User: The target is a DUF4174 domain-containing protein from Vibrio.

Target sequence: MSRILLLLLCLLPLKGHSFPNSGYAWSHRSIIYFSPQRDEYVERFLLEALMNECDLKKRDIVTLVITEDGDSEPPWVKEHFDLGVLFNLFQIHSQQHTAVLIDKDGQEKLRWGKKTNWQTLKQVIDNTDLGKQEKKRRKDPCSI

Starting antibody Fv, each chain numbered sequentially: VH: EVQLVESGGGLVQPGGSLRLSCAASGFTFSSSVMSWVRQAPGKGLEWVSLISSSGTPFYADSVKGRFIISRDNSKNTLYLQMNSLRAEDTAVYYCARFTRSAGKLVWGQGTTVTVSS VL: DIQLTQSPSFLSASVGDRVTITCRASQGDDNEFAWYQQKPGKAPKLLIYGNRNLASGVPSRFSGSGSGTEFKLTISSLQPEDFATYYCQQLDYPLQFTFGQGTRLEIK

All structures and binding effects here are model predictions, not measurements.

What does light-chain P94N do?

Model: Predicted affinity is lower. In CDR-L3, Pro94 rests against target Glu40 and Tyr41, and its backbone hydrogen-bonds to Arg44. The mutant has no reliable pose, but proline's rigid ring may be what shapes this loop.

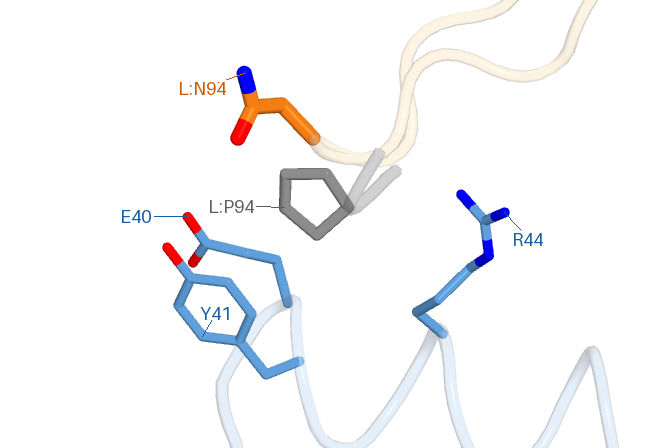
Light-chain P94N overlaid on the parent's pose, with the old side chain gray, the new one orange, and target Glu40, Tyr41 and Arg44 blue. Dashes in these pictures mark polar contacts in a single prediction; the discussion ignores those that don't recur across predictions.

User: And light-chain Y49L?

Model: Computed binding goes down. Framework Tyr49 lies against the target's terminal Ile144. Leucine may not replace the ring's broad surface, though its placement is uncertain.

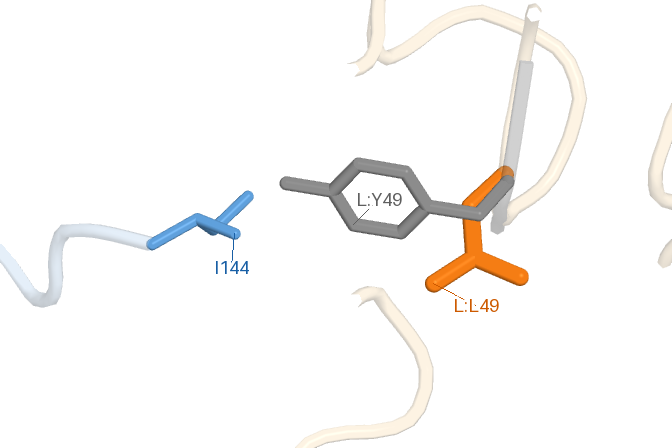
Light-chain Y49L overlaid on the parent's pose, with target Ile144.

User: What about light-chain E32Y?

Model: It is favored by the calculation and becomes the parent. In CDR-L1, Glu32 only grazes target Met51, whereas tyrosine packs against Arg44, Glu48 and Met51 and hydrogen-bonds to Asn52. A neutral ring with a polar tip seems to suit this mixed surface, outweighing a lost salt bridge between heavy-chain Arg100 and target Glu53.

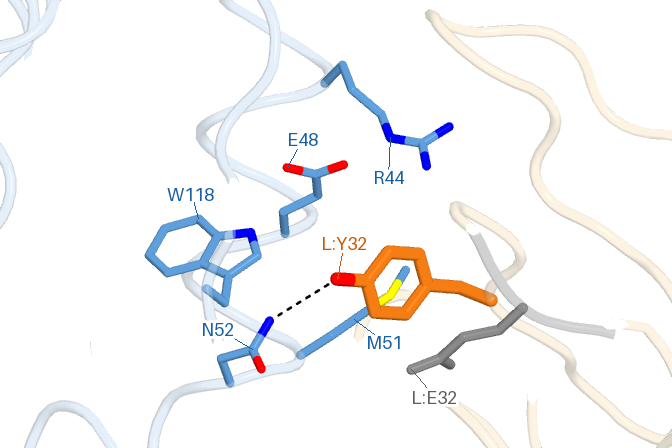
Light-chain E32Y with target Arg44, Glu48, Met51 and Asn52.

User: How does heavy-chain S52Y+S53E with light-chain N53G+P94S fare?

Model: It underperforms badly in silico and cannot be placed confidently. In the parent, the CDR-H2 serines brush target Glu43 and Arg38, and light-chain Asn53 brushes target Ile144. Losing light-chain Pro94 again plausibly hurts, but the four effects cannot be separated.

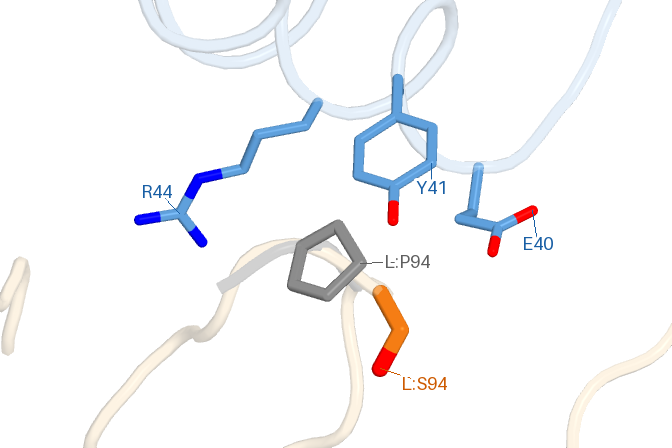
Light-chain P94S with target Glu40, Tyr41 and Arg44.

User: What happens with light-chain Y32R?

Model: Predicted affinity is far lower, with no dependable pose. The mutation removes the ring lying against target Arg44, Glu48 and Met51, and may put like charges together near Arg44.

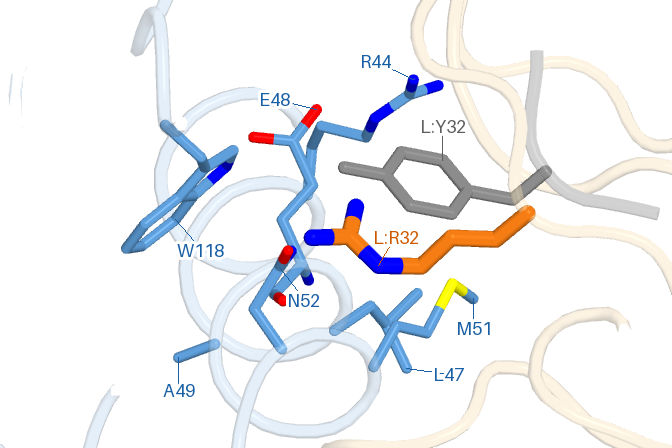
Light-chain Y32R overlaid on the parent's pose, with target Arg44, Glu48, Met51 and Asn52.

User: And heavy-chain F98L+R100S with light-chain D92S+Y93D?

Model: Computed binding goes down sharply. In the parent's CDR-H3, Phe98 meets target Leu47 and Arg100 skims Leu50. In CDR-L3, Asp92 makes a backbone hydrogen bond to target Arg44, and Tyr93 nestles against Tyr41, Arg44 and Lys115. Removing two rings may cost packing, but the new contacts are unresolved and no single mutation can be blamed.

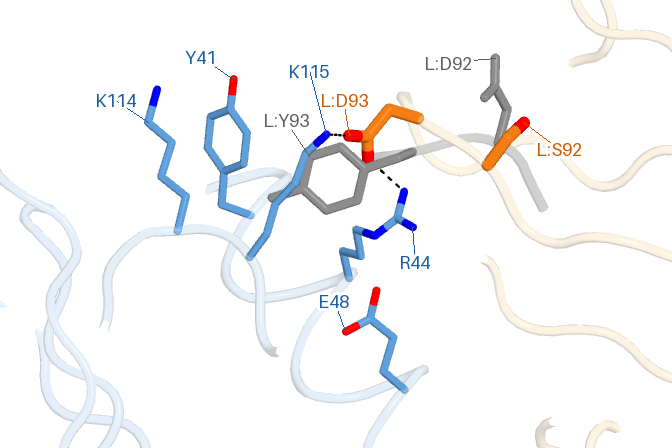
Light-chain D92S+Y93D with target Tyr41, Arg44 and Lys115.

User: What about heavy-chain F58Y+R100N with light-chain Y93D+P94K?

Model: This mutant is strongly disfavored by the calculation and lacks a trustworthy pose. Heavy-chain Phe58 normally leans on target Glu40, while Arg100 makes little contact. Replacing both CDR-L3 residues that cover target Tyr41 is one possible cause.

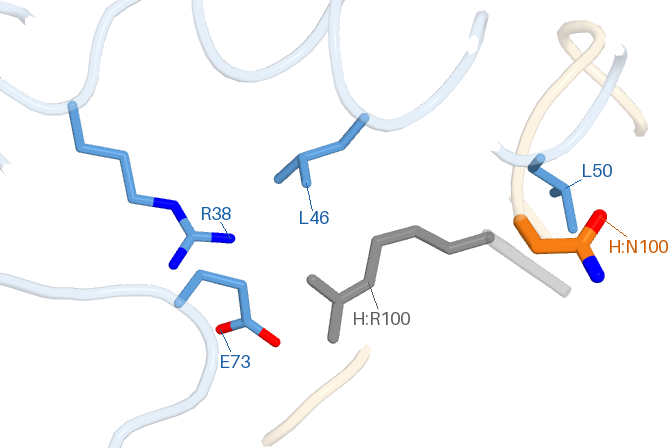
Heavy-chain R100N overlaid on the parent's pose, with target Arg38, Leu46, Leu50 and Glu73.

User: What does light-chain L91Y do?

Model: Predicted affinity is much lower. Leu91 in CDR-L3 fits against target Arg44, Leu47 and Met51, with a backbone hydrogen bond to Arg44. Tyrosine, probably too bulky, merely grazes Met51, and the pose shifts. Heavy-chain Val33, Leu50 and Phe58 take over target Leu47 from Phe98, while packing on target Glu40 by heavy-chain Phe58 and on Glu48 by light-chain Tyr32 disappears.

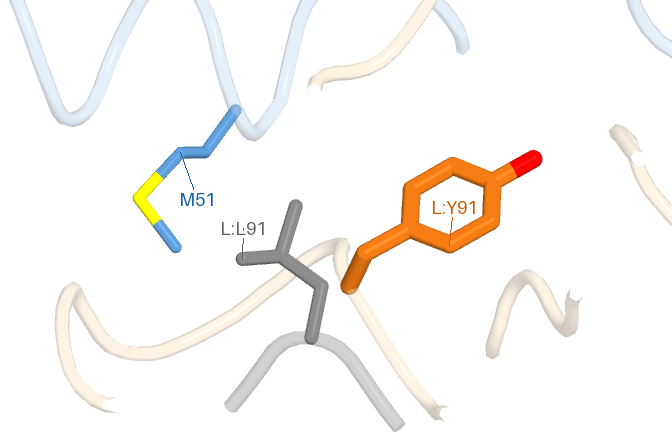
Light-chain L91Y with target Met51, the parent overlaid on the mutant's pose.

User: And light-chain L91G?

Model: Computed binding goes down steeply, leaving no clear pose. Glycine offers no side chain to target Arg44, Leu47 and Met51, and may loosen the loop. Together with the tyrosine result, this suggests a site sized for leucine.

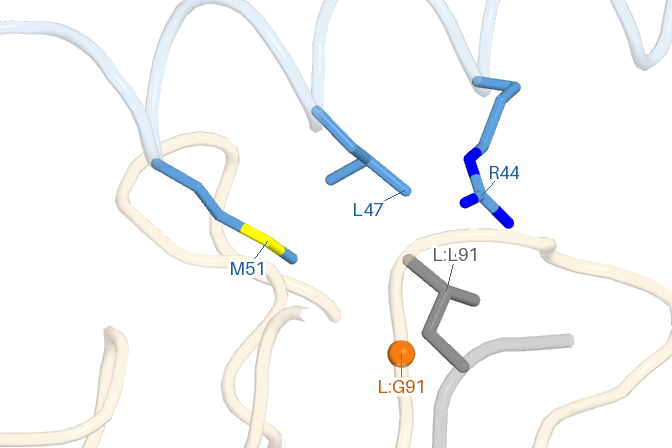
Light-chain L91G overlaid on the parent's pose, with target Arg44, Leu47 and Met51.

User: How about heavy-chain F98L+S101N with light-chain N53S+Y93D?

Model: It underperforms in silico by a wide margin. Light-chain Asp93 forms a salt bridge with target Lys115 but gives up tyrosine's packing. Heavy-chain Leu98 hardly reaches target Leu47, and light-chain Leu91 stops packing there. Heavy-chain 101 and light-chain 53 stay peripheral. The new charge pair apparently cannot repay the combined losses.

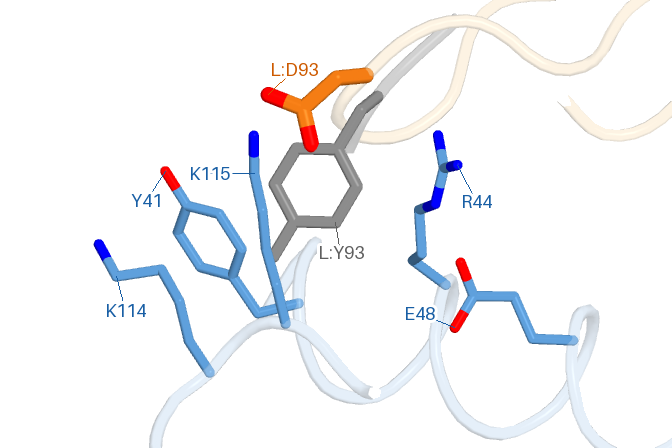
Light-chain Y93D with target Tyr41, Arg44 and Lys115.

User: What happens with heavy-chain T99L+S101M+G103M and light-chain Y32K?

Model: Predicted affinity is far lower, and the pose is undetermined. The three original CDR-H3 residues only skim target Leu50. Larger ones might crowd the loop, and lysine repeats the ring-for-cation exchange of light-chain Y32R, but neither explanation is isolated here.

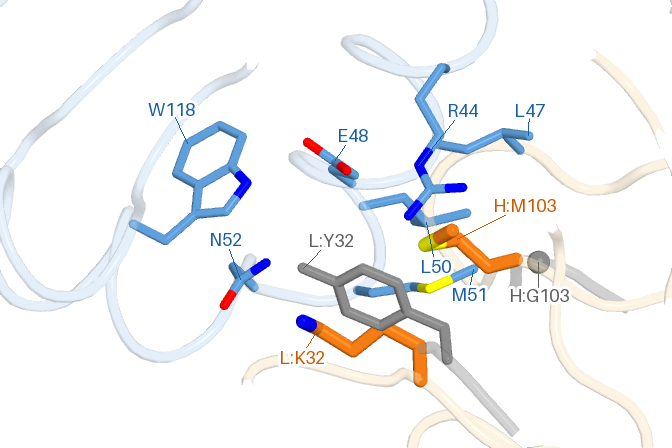
Light-chain Y32K and heavy-chain G103M overlaid on the parent's pose, with target Arg44, Glu48, Leu50 and Met51.

User: And heavy-chain T56Q with light-chain R52E+N53W+Y93E?

Model: The calculation heavily disfavors it and yields no convincing pose. Heavy-chain Thr56 has no stable contact in the parent, and CDR-L2 Arg52 and Asn53 just brush target Cys142 and Ile144. Light-chain Tyr93 has the most packing to lose, making its replacement a suspect, though unproven.

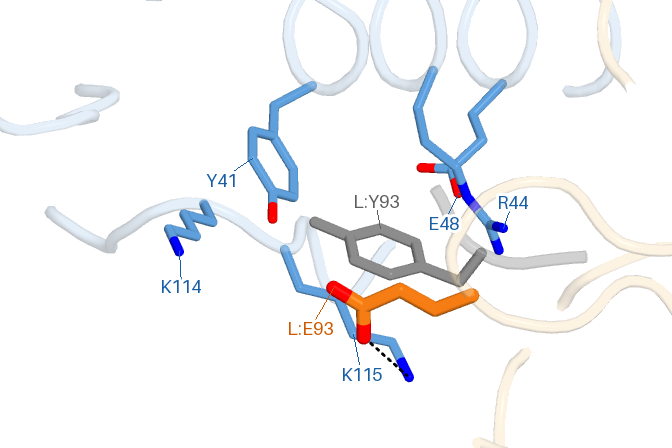
Light-chain Y93E with target Tyr41, Arg44 and Lys115.

User: What about heavy-chain V33F+T56R+R100D with light-chain L95M?

Model: Computed binding goes up, and this mutant becomes the parent. Heavy-chain 33 and 56, previously without steady contacts, both engage. Phe33 in CDR-H1 covers target Glu43, Leu46 and Leu47. Arg56 in CDR-H2 forms a salt bridge with target Glu40, lies along Asp39 and Glu43, and hydrogen-bonds to the Arg38 backbone.

Heavy-chain Asp100 settles against target Leu50. Light-chain 95 moves from target Glu40 and Glu43 to Glu43, Arg44 and Leu47, while light-chain Leu91 loses its packing on that leucine. A ring over leucines and a cation among acids make chemical sense, but the credit belongs to the set.

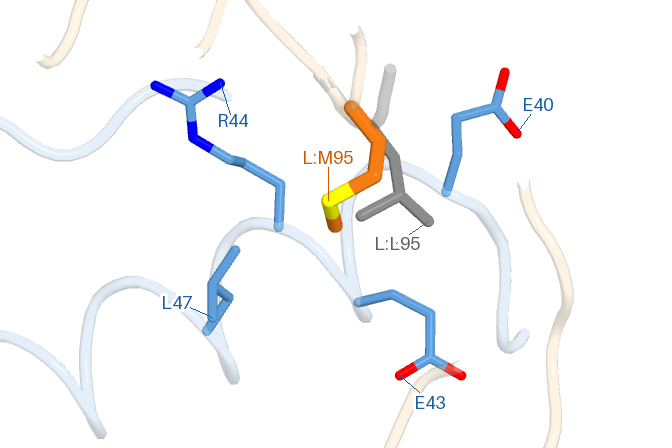
Light-chain L95M with target Glu40, Glu43, Arg44 and Leu47.

User: What does heavy-chain F98L do alone?

Model: Predicted affinity is essentially unchanged, so the parent stays. Phe98 contacts target Leu47 and Met51, whereas leucine scarcely reaches Leu47. Heavy-chain Phe33 gains packing on target Leu50, which may compensate.

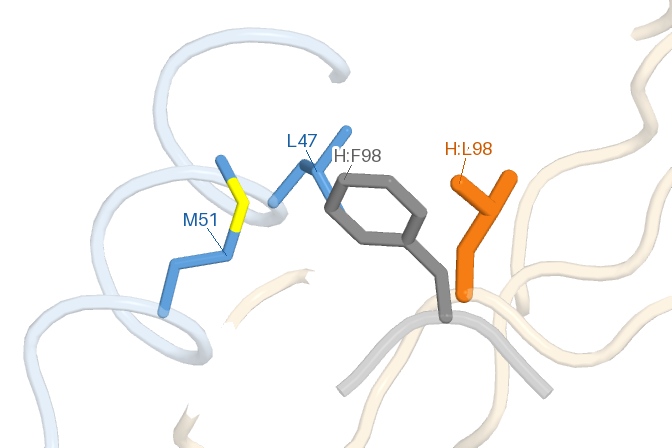
Heavy-chain F98L with target Leu47 and Met51.

User: Which design comes out best?

Model: The one carrying heavy-chain V33F+T56R+R100D and light-chain E32Y+L95M. Its predicted affinity is far higher than the starting design's, with moderate confidence in the modelled interface.

Final sequence: VH: EVQLVESGGGLVQPGGSLRLSCAASGFTFSSSFMSWVRQAPGKGLEWVSLISSSGRPFYADSVKGRFIISRDNSKNTLYLQMNSLRAEDTAVYYCARFTDSAGKLVWGQGTTVTVSS VL: DIQLTQSPSFLSASVGDRVTITCRASQGDDNYFAWYQQKPGKAPKLLIYGNRNLASGVPSRFSGSGSGTEFKLTISSLQPEDFATYYCQQLDYPMQFTFGQGTRLEIK

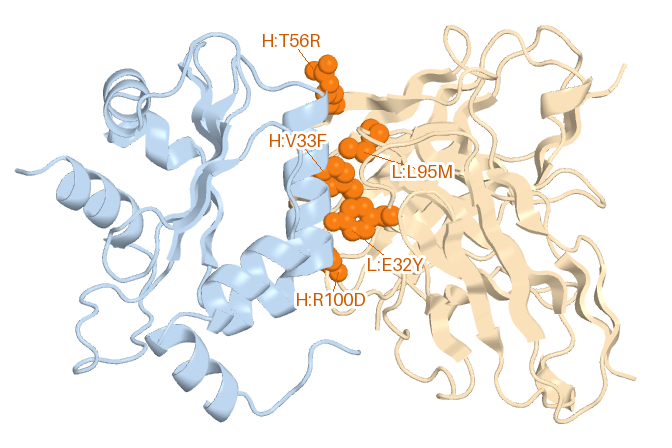
The final complex, with the target pale blue, the binder pale orange, and side chains differing from the start as orange spheres.

User: What does this target want from a binder?

Model: The predictions favor broad packing along the target's helical stretch from Glu40 to Asn52. On the light chain, that means tyrosines at 32 and 93, a medium-sized hydrophobic residue at 91 and proline at 94, with Tyr49 kept beside target Ile144. Favored as a group are an aromatic ring at heavy-chain 33, arginine at 56 facing the target's acidic patch, aspartate at 100, and flexible methionine at light-chain 95. Heavy-chain 98 accepts phenylalanine or leucine in that background.

The predictions argue against charge at light-chain 32, much larger or smaller residues at 91, and replacing Pro94. Acids at light-chain 93 also look unfavorable, although they appear only alongside other mutations.